# Designing a minibinder against a Streptomyces short-chain dehydrogenase

Our target is a short-chain dehydrogenase from Streptomyces: MVPADVSDEDAQRRIVETVRRELGPAGILVNNAGIEHITRFQDASVESIRQVLLVNLFGAEAMTRLVLPDMLRAGRGHVVNIGSVGGRTAYPYATINSSAKHGLVGFTWSLREELRGTGVGVSAVYPTLISDVGISAGWQAGRRPPLLGRVGPDEVARAVLKCIREDKVEITVAPVMEKVADVVSALSPRLTGWIARNGGIYKYLRGVADAQTRSQQHSEPA

Our starting binder, the first parent sequence, is: MPQYIIAMRLKISGKLVTVIIVSSDKKEAKEFAKALKKAFKEEYGDEVDIDSKDIEKIQEKVKI

Computed backbone of the complex, before any changes:
Amino acid sequence: MVPADVSDEDAQRRIVETVRRELGPAGILVNNAGIEHITRFQDASVESIRQVLLVNLFGAEAMTRLVLPDMLRAGRGHVVNIGSVGGRTAYPYATINSSAKHGLVGFTWSLREELRGTGVGVSAVYPTLISDVGISAGWQAGRRPPLLGRVGPDEVARAVLKCIREDKVEITVAPVMEKVADVVSALSPRLTGWIARNGGIYKYLRGVADAQTRSQQHSEPA
Amino acid sequence: MPQYIIAMRLKISGKLVTVIIVSSDKKEAKEFAKALKKAFKEEYGDEVDIDSKDIEKIQEKVKI
């Protein structure tokens, strides 16, 4: 495991070159980076907005650009982008995360179409917002709403494998009710907001945002 | 803005495949890499190497 700054292209390029020399050219890339940003948007600093976009969106695009030439030369490879259900719908207090994860959907679909016939696949996996793998794993929150699912790393990993083996465009890893809500959100963002308010998701996410603000204040030196 | 990169080789149907995983949390990266290795082993029965230590050694040699 190698630490890197997402904004340092030279460091990322050196790591990819080192992997190529020592292990061989990348055949599979899994973009699973994400930082949590559950806050009232009015309280978000411009720097925090920039950092969330860099980690949650730009990082996946940059890493893909660095490994893609090897995959194209080989005529085979697969890129899997770990998004979230929040990249398919809209939740309050997760505004910047939602924008980055929606961007990742557009990137995945566009690149997949561009690479048709090359032997290189591009897929997305959308875990439920509350996931033991993703950005929600460390959240402190109240009672979990009934419609909001939870998934572990094993379920996400199996979905990644299925995308690669079967060349799926995407897999949503969530309870059936969240999958239905995801389809509804593609048709009507307004209706999606209505359902989320009545399902208790807004209250839960507000609790997460407030808890993380308190945690940040207590964990930072004065 | 930290990200953590794990590279490993998998044997899939007799072929060696290099896998790169990018995560933003060190614990998450280790847990997901383990889960992914398990999923591949269950599907293909192949041996899997996790090479995060070797990559750290290699990066030290290059940076020095």
């Amino acid at each position: 495991m190698v630490p890197a700054d997402v904004s340092d292209e030279d460091a990322q390029r050196r790591i990819v070159e080192t992997v190529r020399r020592e292990l061989g050219p990348a055949g599979i890339l899994v973009n699973n980076a994400g930082i949590e940003h559950i806050t009232r948007f009015q309280d978000a600093s411009v720097e925090s907005i920039r950092q969330v976009l860099l980690v949650n969106l730009f990082g996946a695009e940059a890493m893909t650009r660095l490994v893609l030439p090897d995959m194209l030369r080989a005529g085979r490879g697969h890129v899997v982008n770990i998004g979230s259900v929040g990249g398919r719908t809209a939740y309050p207090y997760a505004t910047i995360n939602s924008s980055a994860k929606h961007g990742l959907v557009g990137f995945t679909w566009s690149l997949r179409e561009e690479l048709r016939g090359t032997g290189v696949g591009v897929s997305a996996v959308y875990p439920t917002l509350i996931s033991d793998v993703g950005i929600s794993a460390g959240w402190q929150a109240g009672r979990r709403p009934p419609l909001l699912g939870r998934v572990g790393p094993d379920e996400v990993a199996r979905a990644v494998l299925k995308c690669i083996r079967e060349d799926k465009v995407e897999i949503t890893v969530a309870p059936v009710m969240e999958k239905v809500a995801d389809v509804v959100s593609a048709l009507s963002p307004r209706l999606t907001g209505w359902i989320a308010r009545n399902g208790g998701i807004y209250k839960y996410l507000r609790g997460v945002a407030d808890a993380q603000t308190r945690s940040q204040q207590h964990s930072e030196p004065a | 803005m930290p990200q953590y990169i794990i590279a490993m080789r998998l044997k899939i149907s007799g072929k060696l495949v290099t896998v790169i995983i990018v995560s933003s949390d060190k614990k998450e990266a280790k847990e997901f890499a383990k889960a992914l290795k398990k999923a591949f082993k269950e599907e293909y029965g192949d041996e899997v190497d996790i090479d995060s230590k070797d990559i750290e050694k290699i990066q030290e040699k290059v940076k020095i």

Every structure and outcome here is computed, with nothing measured in a laboratory.

1. The mutant with proline in place of both Leu16 and Thr18 of the binder is predicted to bind like the parent sequence, which we keep. Pro18 gives up threonine's hydrogen bonds to the backbone of target Leu23 and Gly24, but still rests against them and pairs with Gly27 and Ile28. Pro16 only grazes target Arg76.

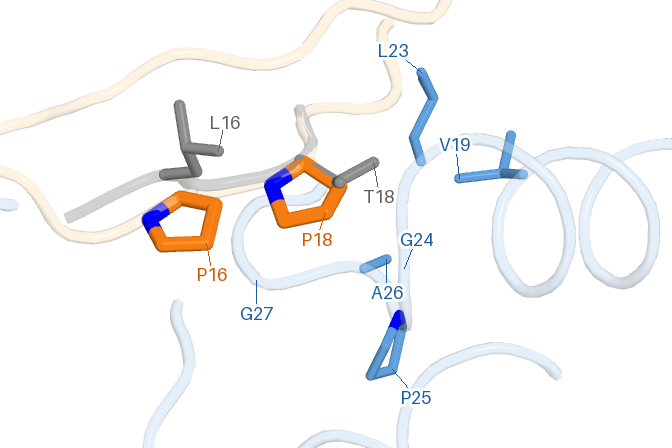
Prolines replace binder Leu16 and Thr18 near target Leu23 to Gly27, with old side chains gray, new ones orange and target residues blue. Dashes in these pictures mark polar contacts in a single prediction; the text follows the consensus of the predictions, so the two can differ.

2. For tryptophan in place of Val17 and threonine in place of Glu43, predicted affinity is similar, so the parent sequence stays. Trp17 extends its reach to target Arg76, while Thr43 still touches target Arg165 but cannot form glutamate's salt bridge. The effects may be small, or may cancel.

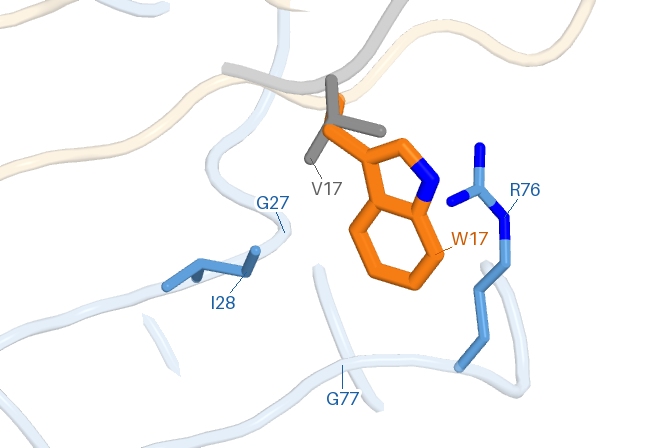
Tryptophan replaces binder Val17 beside target Gly27, Ile28 and Arg76.

3. With alanine in place of Ile20 and leucine in place of Ser24, the binder is expected to bind less tightly, and we drop both. Ala20 keeps its backbone hydrogen bonds but no longer reaches target Val19, Ala26 and Leu29, probably leaving a hydrophobic gap. Leu24 gains packing but loses a hydrogen bond to target Gly34, so it may share the blame.

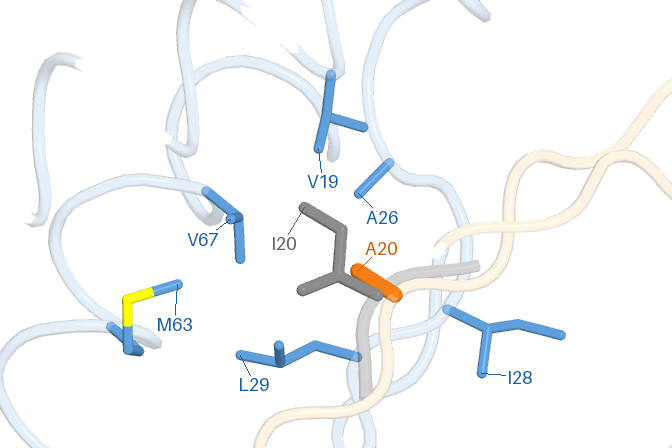
Alanine replaces binder Ile20 near target Val19, Ala26 and Leu29.

4. Swapped into the parent sequence, arginine in place of Lys15 and lysine in place of Ala35 leave predicted binding about the same, and neither is kept. Lys35 forms a salt bridge with target Asp154 as binder Lys38 loses its own, perhaps an even trade. Arg15 lies against target Arg76 despite their like charges.

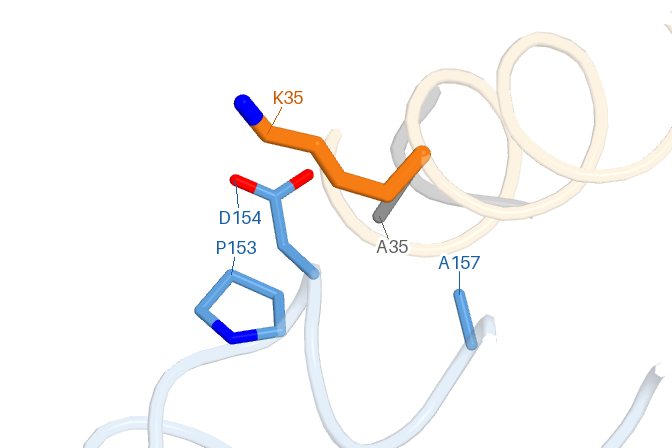
Lysine replaces binder Ala35 beside target Pro153 and Asp154.

5. If we put methionine in place of Ile5 and threonine in place of Ser52, the mutant is predicted to match the parent sequence, which stays. Met5 preserves hydrophobic contact with target Ile15 and Met63 and adds Gln12, though a backbone hydrogen bond to Val2 goes. Binder position 52 has no lasting target contact either way.

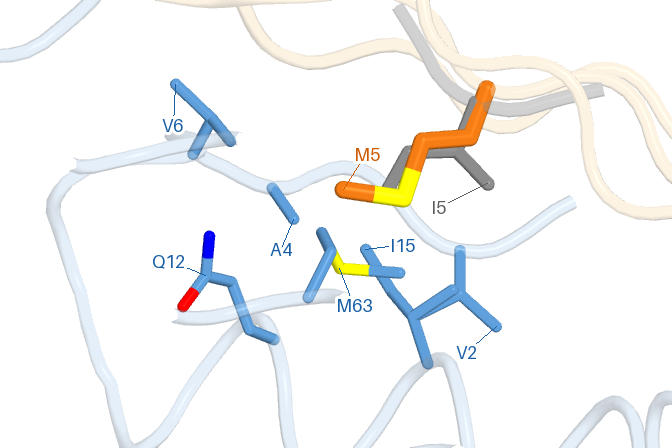
Methionine replaces binder Ile5 near target Gln12, Ile15 and Met63.

6. The mutant with threonine in place of Val22 and isoleucine in place of Ser23 is predicted to be a weaker binder, and is set aside. Thr22 still meets target Met63 and adds hydrogen bonds to Asn32 and Ala33, while binder position 23 remains peripheral. These contacts don't explain the decline, although losses elsewhere, including binder Arg9's packing against target Leu23, may contribute.

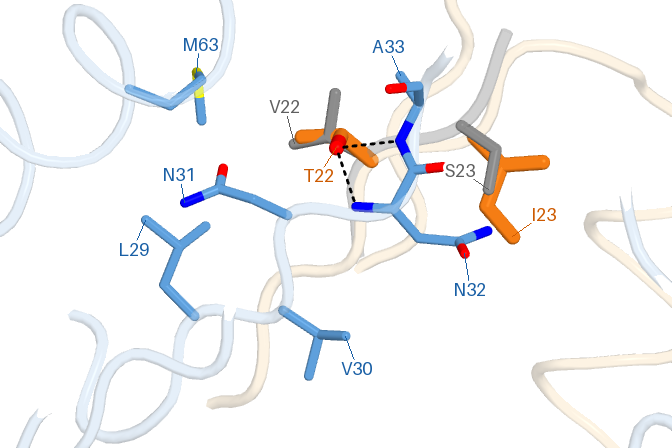
Threonine and isoleucine replace binder Val22 and Ser23 near target Asn32, Ala33 and Met63.

7. For asparagine in place of Ser52 and valine in place of Gln59, computed affinity is similar, and we keep neither. Asn52 sits in a loop without a steady partner on the target. Val59 exchanges glancing contacts with target Val2 and Ile15 for packing against the target's Met1, apparently to little effect.

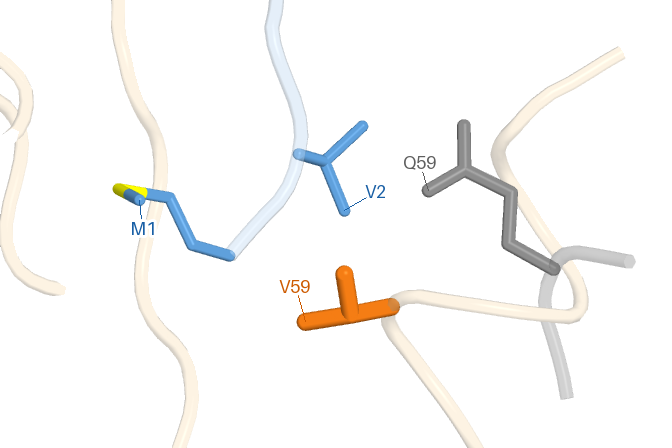
Valine replaces binder Gln59 near target Met1 and Val2, with the old binder overlaid on the new pose.

8. With valine in place of binder Thr18 and phenylalanine in place of Lys57, we expect tighter binding, and this mutant becomes the parent sequence. Val18 sheds threonine's side-chain hydrogen bonds but lies along the target loop from Leu23 to Ala26. Where lysine had no stable contact, Phe57 covers the target's Ile15, Thr18 and Val19. Burying that largely nonpolar helix face plausibly helps, though the two replacements aren't separated here.

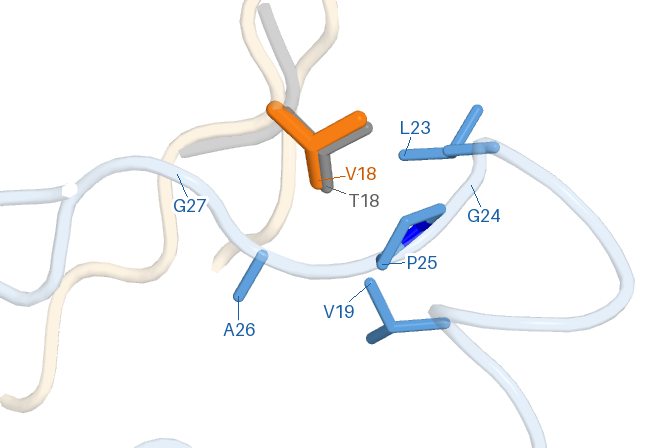
Valine replaces binder Thr18 beside target Leu23, Gly24, Pro25 and Ala26.

9. Introduced into this parent sequence, methionine in place of Phe32 and arginine in place of Glu43 hardly alter predicted binding, so neither goes forward. Both sit on the binder's helix. Met32 retains target Val156 but loses Val30 and Ala157, and Arg43 puts a like charge beside target Arg165. A new hydrogen bond from binder Ser23 to target Asn32 may compensate.

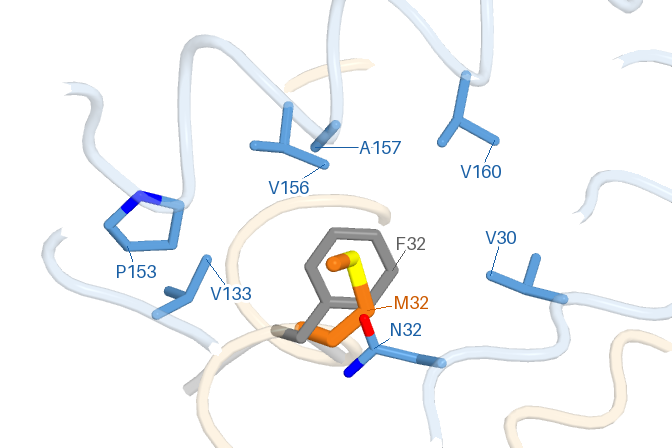
Methionine replaces binder Phe32 near target Val30, Val156 and Ala157.

10. If we put leucine in place of Gln3 and arginine in place of Glu43, the prediction is a tie, and the parent sequence stands. Leu3, like the glutamine, only brushes the target. Arg43 again loses the salt bridge while resting against target Leu161 and Arg165, suggesting that this charge pair is dispensable.

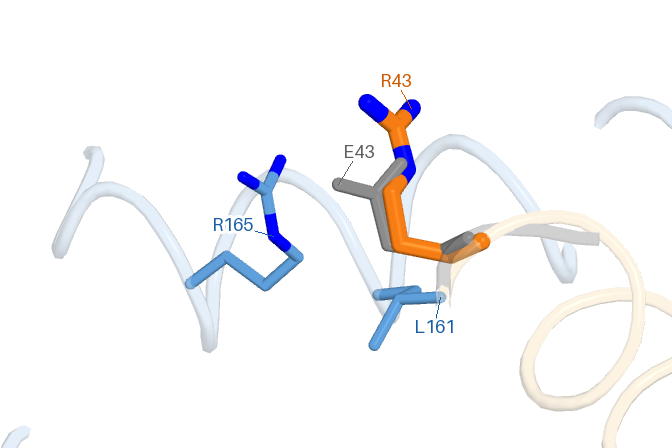
Arginine replaces binder Glu43 beside target Leu161 and Arg165.

11. The mutant with isoleucine in place of Val18 and glycine in place of Leu36 is predicted to bind more weakly, and we discard it. Ile18 makes the same contacts as valine. Gly36 loses target Val160 and scarcely reaches Ala157. Glycine also tends to destabilize helices, making it the likelier cause, though it isn't tested alone.

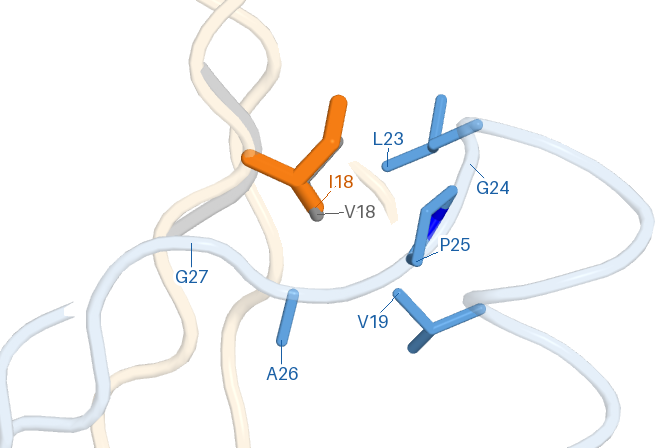
Isoleucine replaces binder Val18 along target Leu23 to Gly27.

12. For arginine in place of Glu43 and glycine in place of Val62, modelled affinity is similar, and the parent sequence remains. Arg43 behaves as before, its long side chain lying against target Leu161 and Arg165. Gly62, in a loop, gives up only a faint contact with target Gln51, so there is probably little to lose.

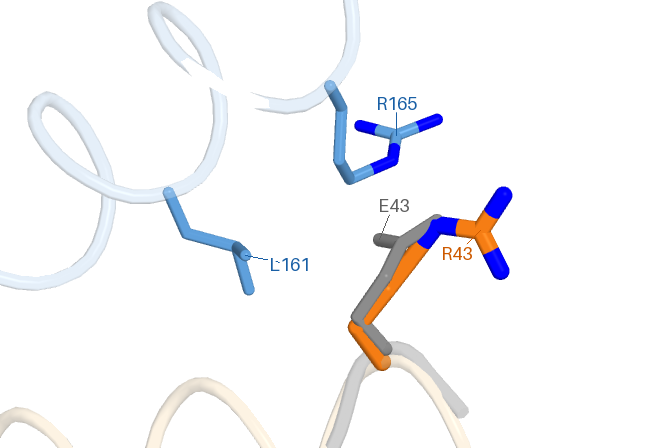
Arginine stands in for binder Glu43 near target Leu161 and Arg165.

13. With aspartate in place of Glu42 and serine in place of Ile64, the binder is expected to hold about as tightly, and we adopt neither. The shorter Asp42 loses a salt bridge to target Arg158, and binder Lys38 loses its bridge to target Asp154, again suggesting that these charge pairs matter little. Neither residue at binder position 64 steadily engages the target here.

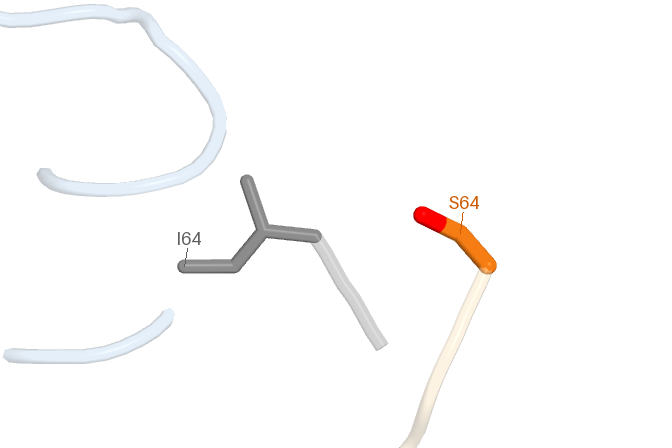
Serine replaces binder Ile64, with the old binder overlaid on the new pose and no target residue close enough to draw.

14. Swapped into the parent sequence, leucine in place of Met8 and histidine in place of Lys38 make no clear difference to predicted binding, and aren't retained. Binder position 8 skims target Leu23 either way. Histidine, usually uncharged, reduces the salt bridge with target Asp154 to a light touch, which seems tolerable.

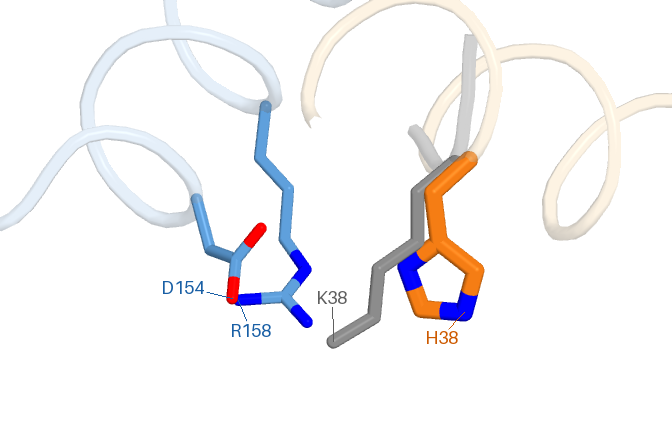
Histidine replaces binder Lys38 near target Asp154 and Arg158.

15. If we put phenylalanine in place of Val48 and asparagine in place of Glu60, the mutant is predicted to outperform the parent sequence, and we carry both forward. These positions lie on the binder's third and fourth strands, and neither has a persistent target contact before or after. The contacts therefore don't explain the gain; an effect on the binder's own fold is one possibility.

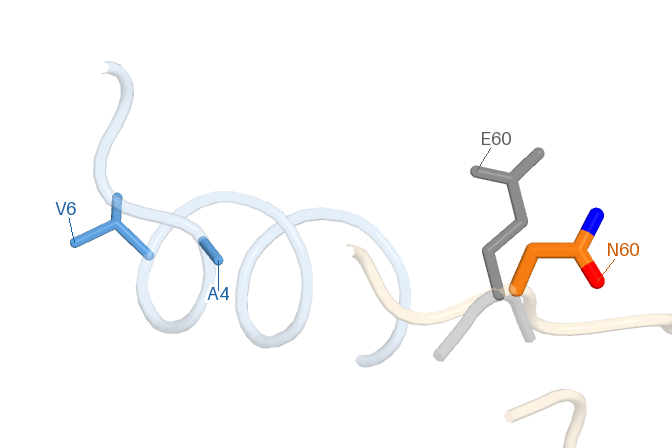
Asparagine replaces binder Glu60, shown with target Ala4 and Val6.

16. The mutant with alanine in place of Ser23 and valine in place of Phe57 is a weaker binder by prediction, so the parent sequence stays. Ala23, like serine, makes only slight contact. Val57 reaches target Ile15 but loses the target's Thr18 and Val19. That argues for a large side chain here, although both mutants that replace Ser23 fare worse, so the serine may matter too.

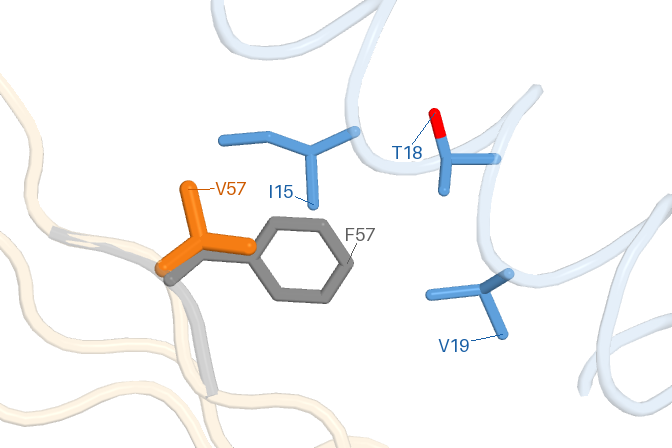
Valine replaces binder Phe57 near target Ile15, Thr18 and Val19.

17. For glutamate in place of Arg9 and threonine in place of Ile20, predicted affinity is far lower, and we reject both. Glu9 loses arginine's hydrogen bond to the backbone of target Leu23, along with most of that contact. The smaller, polar Thr20 keeps its backbone pairing and target Leu29, but loses target Val19 and Ala26. Either replacement, or both, could be responsible.

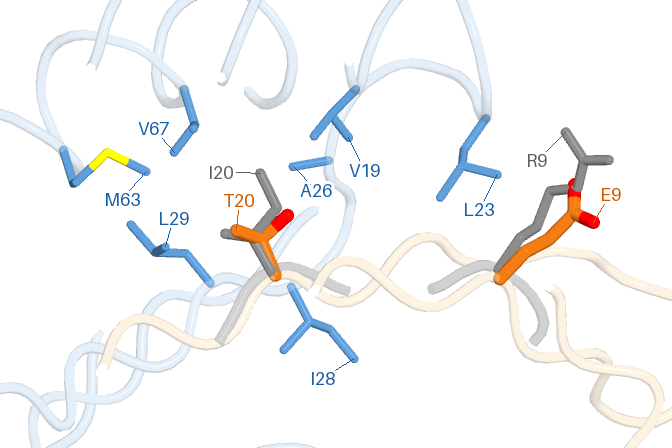
Glutamate and threonine replace binder Arg9 and Ile20 near target Val19, Leu23, Ala26 and Leu29.

The best design overall is mutant 15, which carries Val18, Phe48, Phe57 and Asn60 and is predicted to bind far better than the start: MPQYIIAMRLKISGKLVVVIIVSSDKKEAKEFAKALKKAFKEEYGDEFDIDSKDIEFIQNKVKI

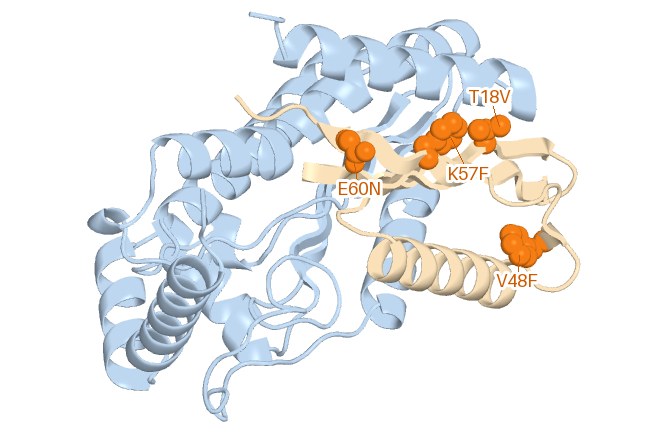
The final complex shows the target in pale blue, the binder in pale orange and side chains that differ from the start as orange spheres.

So what does this target want? The predictions favor a binder strand whose positions 18, 20 and 22 pair with the target backbone between Gly27 and Ala33. They favor valine at 18 and 22, and a bulky, nonpolar isoleucine at 20 against target Val19, Ala26 and Leu29. Around that strand, they favor an aromatic ring at 57 on the target's helix, arginine at 9 to hydrogen-bond with target Leu23, and leucine at 36 against target Ala157 and Val160. Binder Phe48 and Asn60 are favored together, for reasons unknown.

Salt bridges from binder positions 38, 42 and 43 appear negotiable. The predictions caution against shrinking 20, 36 or 57, making 20 or 22 polar, reversing the charge at 9, and possibly replacing Ser23. Because the replacements come in pairs, each of these preferences remains an inference.